# Tuning an antibody against a BRCT domain-containing protein

The target is a BRCT domain-containing protein from Micrococcales.

Target sequence: MTKTIEAPREVQPAAQKSAVLQAGAKIVLTEDTSTPRARIEGALRATDYTPHPAVTKKVGLVVAADPDSASGKARKARDYGIPVVGEDYLWSAVLAG

Starting antibody Fv, each chain numbered sequentially: VH: EVQLVESGGGLVQPGGSLRLSCVASGFTFSDYDMNWVRQAPGKGLEWLSYINIDGSDSYYADSVKGRFTISRDNAKNSMYLQMNSLRAEDTAVYYCVRLGQYTEDLDVDDSFDSWGQGTLVTVSS VL: DIVMTQSPLSLPVTPGEPASISCRSSQSLGYDNDWDLDWYLQKPGQSPQLLIYLASNRFSGVPDRFSGSGSGTDFTLKISRVEAEDVGVYYCMQSFGSYTFGQGTRLEIK

Predicted complex (target, then binder):
């Protein structure tokens, strides 16, 4: 199962593009979300994604409380061309259905 | 030369607390995510905790979640592990560990590329 | 969580002979050609040190008698000719979902 991830343009570096999210893909959470992290991680695993602490080049998606996040993980993701999305997008697009 | 030096280990009673410190030198500490890994006597390695470069986010193994807190102070080139509600099974050598970083020639971006010498924590009555 | 299983747990070898250590994960460690599998060596009285990253790449300063191979869930570390300084405990570690080590393989000179 794959999904195309598209973040708002003004929060991405100019070279960042849509990415295909592979089944089993590593997903990194950063910042406090409104949903407790443990529940998000449970939902990720139930949808065959893999929670991981660190942002590396092999990470498929970073989820922040705000897609405009300036956190160290969100900045590293943008430097690597990894999409950074907000919690609402996670629930509506990544984990939907 | 990369160096990581742990301190703060010792003997403590069950239910007690300890704070471990790790002082880094020989590299730009604020550029690296950091970790704690432990090893019970005669046993294998167990990853415990992760903290990102600015300290804004951290992760914990289930075995220590809620009892241990990782933190860092980049101005002091230091990382810390606050250990509360200690149990006998927490007896171990605790290692300060640097998470590698991608370069054009070396993709160690998720490898433990530098380890301290460890500090012993003994939890016993 | 991802379980890492090593075999053998104890590996006596004669110096100059080859050694081989197996590591198996409970799920695939990647979705492309690069596998999130490292090998570490802990020599007697020392801290662990990185030997192999991404299943097959030697870390800086690691002798070329060490090689890693494998894919998916099955990985192998080989030492082409064991030397006395290779004695210690070898650990595989997965970094695909958090970090999990195998149980370790103690390599000994017999």
């Amino acid at each position: 199962m794959t999904k195309t991830i598209e973040a708002p343009r003004e929060v991405q570096p100019a070279a960042q593009k849509s990415a295909v999210l592979q089944a089993g893909a590593k997903i990194v959470l950063t910042e406090d979300t409104s949903t407790p992290r443990a529940r998000i991680e449970g939902a990720l695993r139930a949808t065959d994604y893999t929670p991981h602490p660190a942002v590396t080049k092999k990470v498929g998606l970073v989820v922040a409380a705000d897609p405009d996040s300036a956190s160290g993980k969100a900045r590293k993701a943008r430097d690597y061309g990894i999409p950074v999305v907000g919690e609402d997008y996670l629930w509506s697009a990544v984990l939907a259905g | 030369e990369v160096q990581l030096v742990e301190s703060g280990g010792g003997l403590v009673q069950p239910g007690g607390s300890l704070r471990l410190s790790c002082v880094a030198s020989g590299f730009t500490f604020s550029d690296y995510d950091m970790n704690w890994v432990r090893q019970a006597p005669g046993k294998g390695l167990e990853w415990l905790s992760y903290i990102n470069i600015d300290g804004s986010d951290s992760y914990y193994a289930d075995s220590v979640k809620g009892r241990f807190t990782i933190s860092r102070d980049n101005a002091k080139n230091s990382m810390y592990l606050q250990m509360n509600s200690l149990r006998a099974e927490d007896t171990a050598v605790y290692y300060c560990v640097r998470l590698g970083q991608y370069t054009e020639d070396l993709d160690v971006d998720d490898s433990f590329d530098s380890w301290g010498q460890g500090t012993l924590v003994t939890v016993s009555s | 969580d991802i379980v890492m299983t090593q075999s053998p747990l104890s590996l006596p070898v004669t110096p100059g002979e080859p050694a081989s250590i197996s590591c198996r994960s409970s799920q695939s460690l990647g979705y492309d050609n690069d596998w999130d599998l490292d090998w570490y060596l802990q020599k007697p009285g020392q801290s662990p040190q990185l030997l192999i990253y991404l299943a097959s790449n030697r870390f800086s300063g690691v002798p070329d008698r060490f090689s890693g191979s494998g894919s998916g869930t099955d990985f192998t570390l080989k030492i082409s000719r064991v030397e006395a300084e290779d004695v210690g405990v070898y650990y595989c570690m997965q970094s695909f979902g958090s970090y999990t080590f195998g149980q370790g393989t103690r390599l000994e000179i017999k």

All structures and effects on binding are computed, not measured by experiment.

## Mutant 1

Is the heavy Asp57Ser mutant predicted to bind worse than the starting sequence?

Result: No, they are comparable. In CDR-H2, the aspartate hydrogen-bonds to target Thr30 and forms salt bridges with Arg37 and Lys73. Serine gives these up but hydrogen-bonds to Lys73 and still rests against it, so the charge seems dispensable here. The starting design remains the parent sequence.

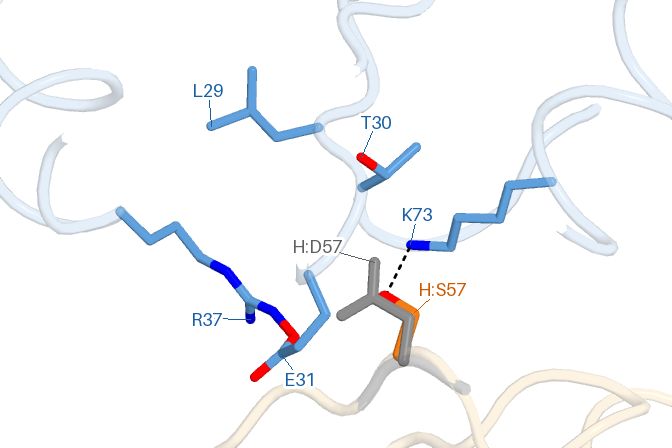
Heavy Asp57Ser, old side chain gray and new orange, with target Thr30, Arg37 and Lys73 in blue. Each close-up shows one of several predicted models, with close polar atoms joined by dashes; the description keeps to bonds found in a majority of the models.

## Mutant 2

Can heavy Tyr59Ile and Asp109Trp be combined with light Asp32Trp and Ser98His without losing predicted binding?

Result: No, binding likely drops. Heavy Ile59 loses tyrosine's contact with target His52. Heavy Trp109 gives up a salt bridge to target Lys76 and hydrogen bonds to Tyr80 and the Lys57 backbone. Light His98 gains a hydrogen bond to target Glu41, while light Trp32 only grazes Gln22. The lost polar contacts may outweigh the gains.

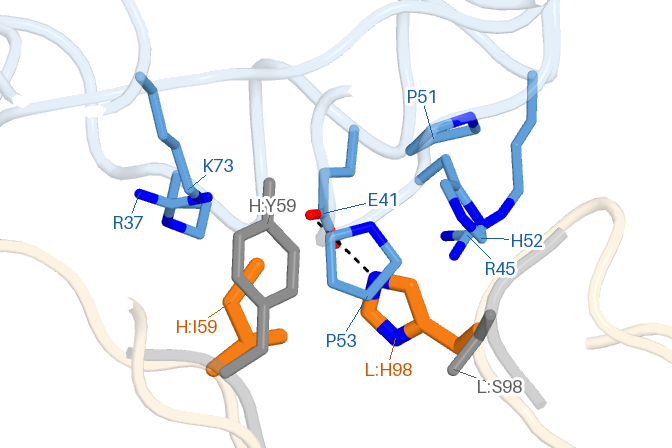
Heavy Tyr59Ile and light Ser98His beside target Arg37, Glu41, His52 and Pro53.

## Mutant 3

Does heavy Tyr50Asp impair modelled binding?

Result: No, it is left intact. The CDR-H2 tyrosine lies against target Pro53, Ala54 and Lys73, whereas aspartate reaches only Pro53. A ring is apparently optional here, but with no advantage the change is set aside.

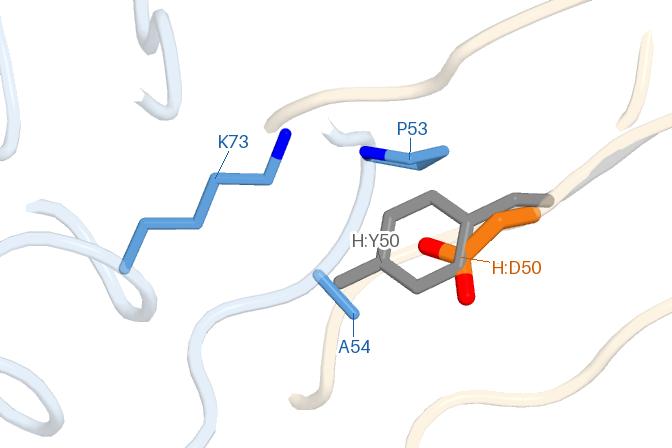
Heavy Tyr50Asp near target Pro53, Ala54 and Lys73.

## Mutant 4

After heavy Tyr50Ala, Asp54Asn and Leu99Met plus light Asp32Glu, does predicted binding go down?

Result: Yes, it falls. Heavy Ala50 hardly reaches target Pro53, and heavy Asn54 loses aspartate's hydrogen bond to the backbone of target Gly72. Neither heavy Met99 nor light Glu32 makes a lasting contact. Since mutant 3 tolerates removal of the ring, that alone is unlikely to explain the drop.

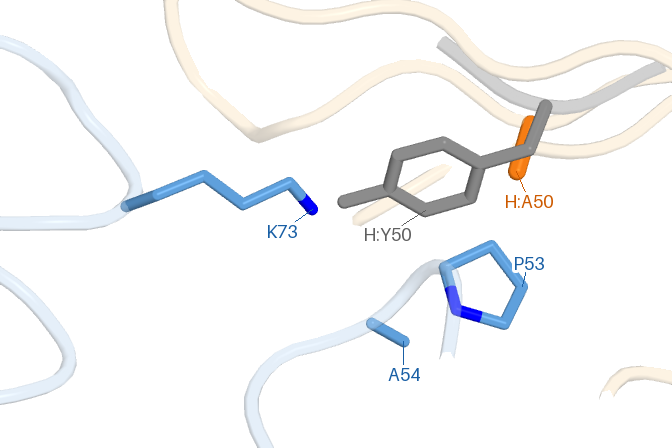
Heavy Tyr50Ala near target Pro53, Ala54 and Lys73.

## Mutant 5

Is heavy Asp57Leu with light Tyr99Ala expected to bind worse than the parent sequence?

Result: Yes, far worse, and the complex cannot be modelled reliably. Leucine puts a hydrocarbon where aspartate meets the charges of target Arg37 and Lys73. Alanine removes the CDR-L3 ring that covers target His52 and Pro53. Either could be responsible.

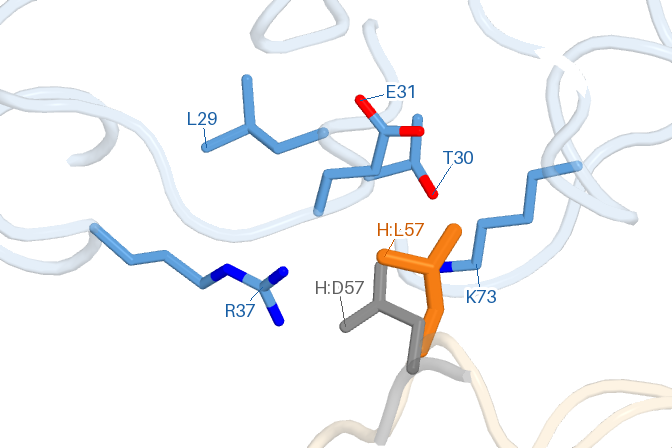
Heavy Asp57Leu, laid onto the parent's pose, near target Thr30, Arg37 and Lys73.

## Mutant 6

Can heavy Asn52Gln and Tyr102Arg be introduced without costing predicted binding?

Result: Yes, binding should hold steady. Heavy Asn52 only brushes target Lys73, while the longer glutamine leans on it and hydrogen-bonds to its backbone. In CDR-H3, Arg102 keeps tyrosine's contact with target Lys57 and adds Tyr80, but brings two positive charges together. Gain and cost may cancel, and neither change is kept.

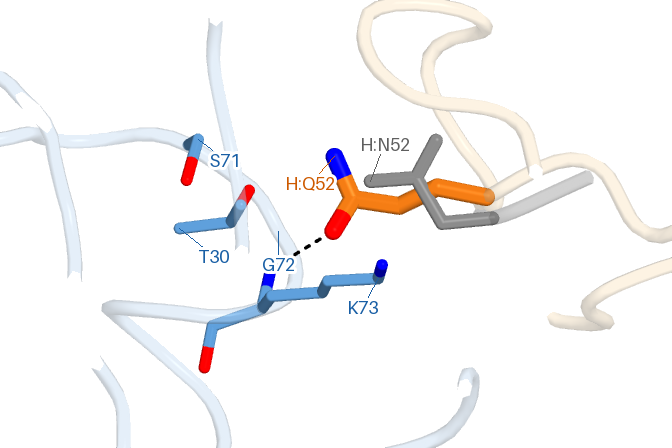
Heavy Asn52Gln beside target Gly72 and Lys73.

## Mutant 7

Do heavy Tyr102Asp and light Ser95Asp impair modelled binding?

Result: No, it is about the same. Heavy Asp102 adds a salt bridge to the existing contact with target Lys57. Light residue 95 bonds to target Lys26 through its backbone, which aspartate does as well as serine. The new charge pair brings no net gain, so the parent sequence stands.

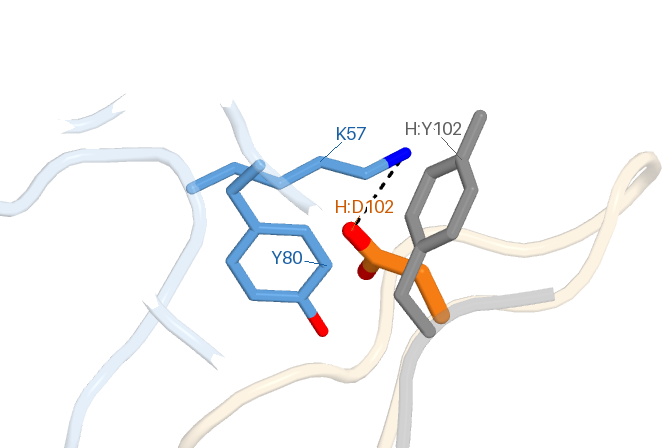
Heavy Tyr102Asp with target Lys57 and Tyr80.

## Mutant 8

With heavy Ser58Arg and light Ser98Tyr, does predicted binding go down?

Result: No, it goes up. Each serine offers only a backbone hydrogen bond, and both bonds survive. Heavy Arg58 adds a salt bridge and a backbone bond to target Glu31. Light Tyr98 hydrogen-bonds to target Glu41 and spreads across Pro51, His52 and Pro53. Both longer side chains reach surface that serine cannot, so either may contribute. This mutant becomes the parent sequence.

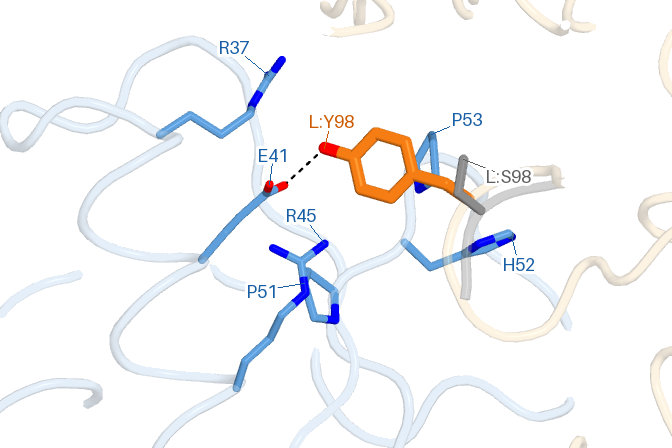
Light Ser98Tyr against target Glu41, Pro51, His52 and Pro53.

## Mutant 9

Is heavy Asp57Glu with light Phe96Leu predicted to bind worse than the new parent sequence?

Result: Yes, much worse. Heavy Glu57 keeps aspartate's hydrogen bond to the target Glu31 backbone, but neighboring heavy Arg58 loses its salt bridge to Glu31 and its backbone bonds to Glu31 and Arg37. Light Leu96 still touches target Lys26 and Thr50 but no longer Gly24. The extra methylene of glutamate may displace CDR-H2, though the pair does not isolate that effect.

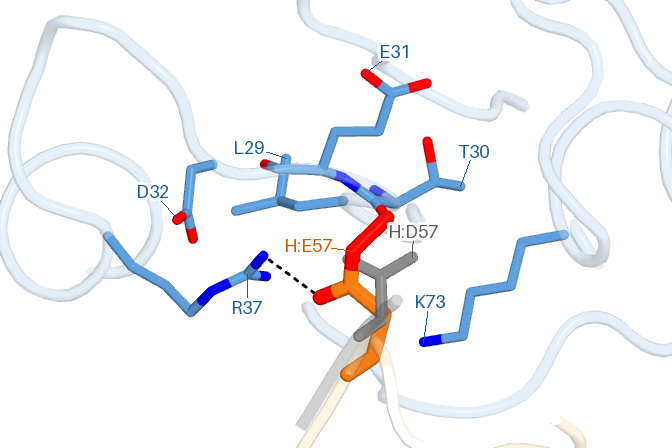
Heavy Asp57Glu near target Thr30, Glu31, Arg37 and Lys73.

## Mutant 10

Can light Tyr98Arg and Tyr99Asn be made without sacrificing predicted binding?

Result: No, binding likely drops sharply, and no trustworthy arrangement of the complex emerges. Together the two tyrosines cover target Pro51, His52 and Pro53. Aromatic faces pack well on proline and histidine rings, and a flexible arginine and a small asparagine probably cannot replace them.

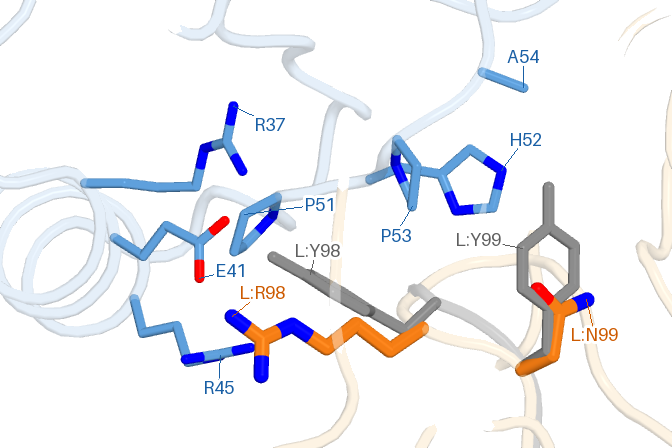
Light Tyr98Arg and Tyr99Asn, laid onto the parent's pose, near target Glu41, His52 and Pro53.

## Mutant 11

Does heavy Tyr50Phe impair modelled binding?

Result: No, it improves it. Without the hydroxyl, the ring stays on target Pro53 and Ala54 but leaves Lys73, and heavy Asp33 gains a salt bridge to target Lys76. Removing the hydroxyl may let the surrounding residues settle better. This change joins the parent sequence.

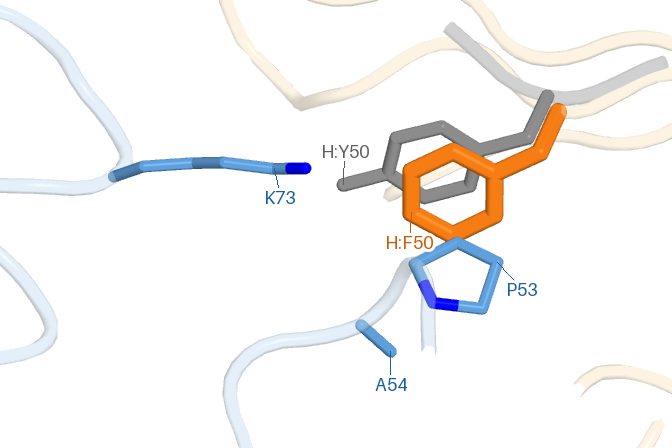
Heavy Tyr50Phe beside target Pro53, Ala54 and Lys73.

## Mutant 12

After heavy Phe50Asn and Asp57Thr plus light Asp32Gln and Phe96Leu, does predicted binding fall?

Result: Yes, steeply. Heavy Asn50 keeps target Pro53 but loses Ala54, and heavy Asp33 switches from target Lys76 to Lys73. Light Leu96 only skims target Lys26 and Thr50, where phenylalanine packs. Heavy Thr57 largely preserves aspartate's contacts, and light residue 32 stays uninvolved. Looser packing on both chains is a plausible cause.

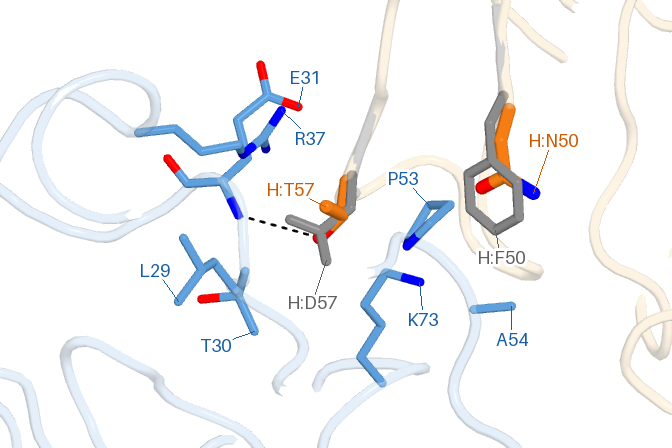
Heavy Asp57Thr and Phe50Asn near target Thr30, Glu31, Pro53 and Ala54.

## Mutant 13

Is a mutant with heavy Ile53Glu and Tyr102Asp plus light Tyr31Thr and Phe96Lys expected to bind worse than the parent sequence?

Result: No, better. Heavy Glu53 trades isoleucine's contact with target Gly72 for a salt bridge to Arg75, and heavy Asp102 pairs with target Lys57. Light Lys96 lies along target Gly24, Lys26 and Thr50, presumably using its long hydrocarbon stem, and its backbone bonds to His52. Light Thr31 gives up tyrosine's contact with target Gln22.

Better charge matching may help, but no single change can be credited, and heavy Tyr102Asp shows no gain in mutant 7. All four enter the parent sequence.

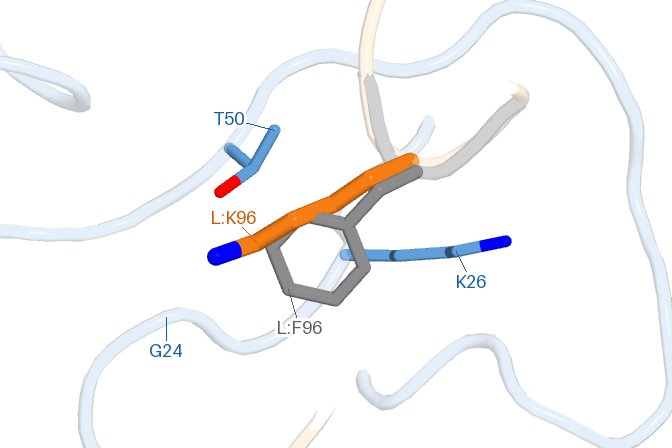
Light Phe96Lys with target Gly24, Lys26 and Thr50.

## Mutant 14

Can heavy Thr103Asp and light Asp36Glu be added without losing predicted binding?

Result: Yes, binding should stay level. Heavy residue 103 has no stable target contact in either form. In CDR-L1, Asp36 forms salt bridges with target Lys26 and Lys58, whereas glutamate packs against both but pairs only with Lys26. The trade appears even, and neither change is kept.

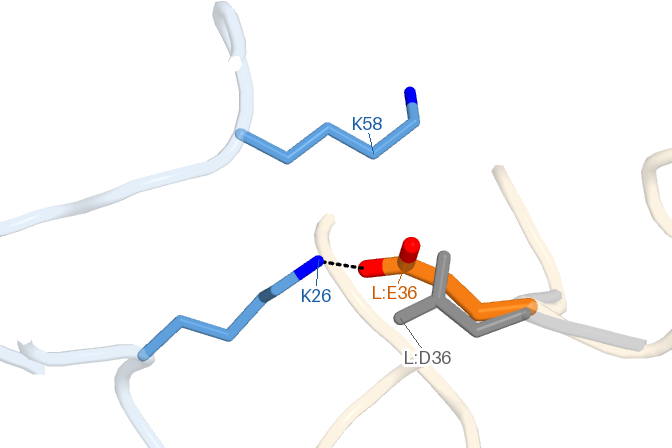
Light Asp36Glu with target Lys26 and Lys58.

## Mutant 15

Do heavy Asn52Asp and Tyr59Glu with light Asp34Glu and Tyr98Asp impair modelled binding?

Result: Yes, it weakens. Heavy Glu59 forms salt bridges with target Arg37 and Lys73, but heavy Asp57 loses those same bridges, and the new charge sits near target Glu41. Heavy Asp52 loosens its contact with target Lys73. Light Glu34 loses the salt bridge to target Lys58, and light Asp98 surrenders tyrosine's packing and its bond to Glu41. The added acids seem to compete for partners already taken.

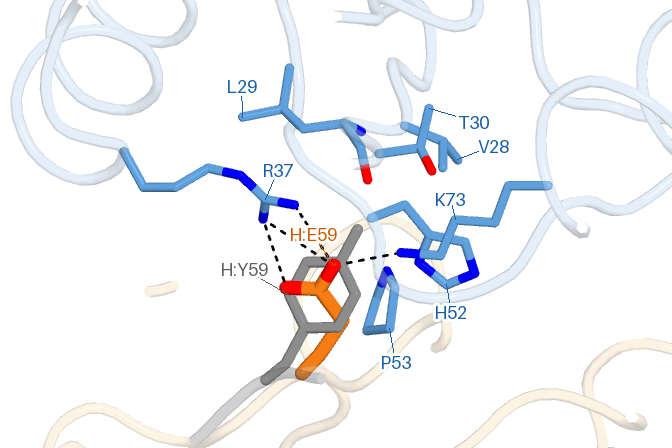
Heavy Tyr59Glu near target Arg37, Pro53 and Lys73.

## Mutant 16

With heavy Asp57Ser and Arg58Ser plus light Lys96Asn and Tyr98Asn, does predicted binding go down?

Result: Yes, it declines. The heavy serines lose the salt bridges to target Arg37, Lys73 and Glu31, although Ser58 keeps its backbone bonds. Light Asn96 retains only the backbone bond to target His52, and light Asn98 scarcely meets Pro53. Heavy Asp57Ser is harmless alone in the starting design, so suspicion falls more on the other three.

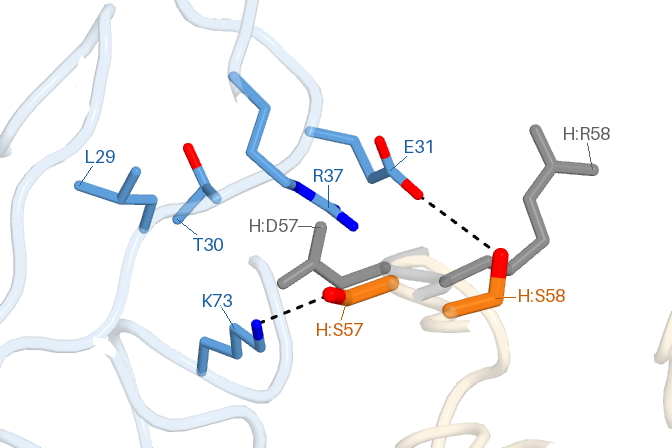
Heavy Asp57Ser and Arg58Ser near target Glu31, Arg37 and Lys73.

## Mutant 17

Is heavy Glu104Asp with light Asp36Glu predicted to bind worse than the parent sequence?

Result: No, they are comparable. Neither acid at heavy 104 engages the target, and light Glu36 again exchanges the salt bridge to target Lys58 for packing while staying paired with Lys26. The parent sequence is retained.

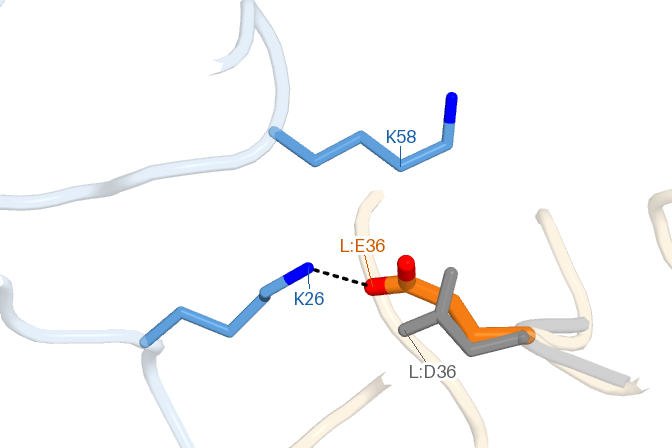
Light Asp36Glu beside target Lys26 and Lys58.

## The final design

Mutant 13 is the best overall, with a confidently modelled interface and far better predicted binding than the start. It carries heavy Tyr50Phe, Ile53Glu, Ser58Arg and Tyr102Asp, and light Tyr31Thr, Phe96Lys and Ser98Tyr.

Final sequence: VH: EVQLVESGGGLVQPGGSLRLSCVASGFTFSDYDMNWVRQAPGKGLEWLSFINEDGSDRYYADSVKGRFTISRDNAKNSMYLQMNSLRAEDTAVYYCVRLGQDTEDLDVDDSFDSWGQGTLVTVSS VL: DIVMTQSPLSLPVTPGEPASISCRSSQSLGTDNDWDLDWYLQKPGQSPQLLIYLASNRFSGVPDRFSGSGSGTDFTLKISRVEAEDVGVYYCMQSKGYYTFGQGTRLEIK

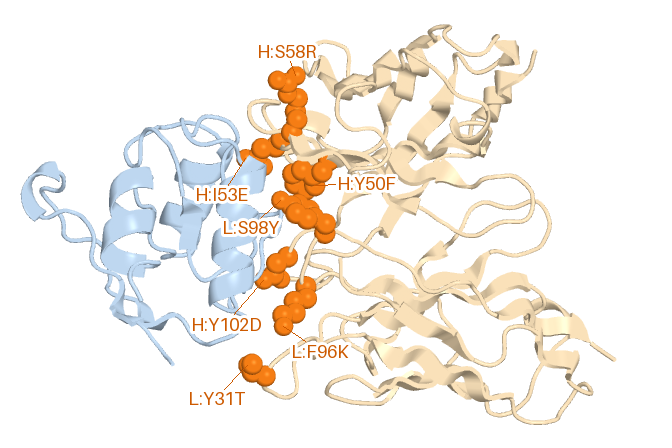
The final complex, target pale blue and binder pale orange, with changed side chains as orange spheres.

## What this target wants

The predictions favor aromatic cover over the target loop from Pro51 to Ala54, supplied by light Tyr98 and Tyr99 and heavy Phe50 and Tyr59. Phenylalanine at heavy 50 is the only gain traced to a single change. At light 96, phenylalanine or lysine packs against target Lys26 and Thr50.

Around this patch they favor matched charges. Heavy Asp33, Glu53, Asp102 and Asp110 meet target Lys76, Arg75, Lys57 and Lys26 respectively, and light Asp34 and Asp36 meet Lys58. Heavy Arg58 pairs with target Glu31. Heavy 57 appears to suit a short polar residue such as aspartate or serine, and light 36 accepts either acid.

The predictions argue against replacing the CDR-L3 tyrosines, putting leucine at light 96, lengthening heavy 57, or crowding more acids around target Arg37 and Lys73. Each of these appears only alongside other changes, so its individual cost remains uncertain.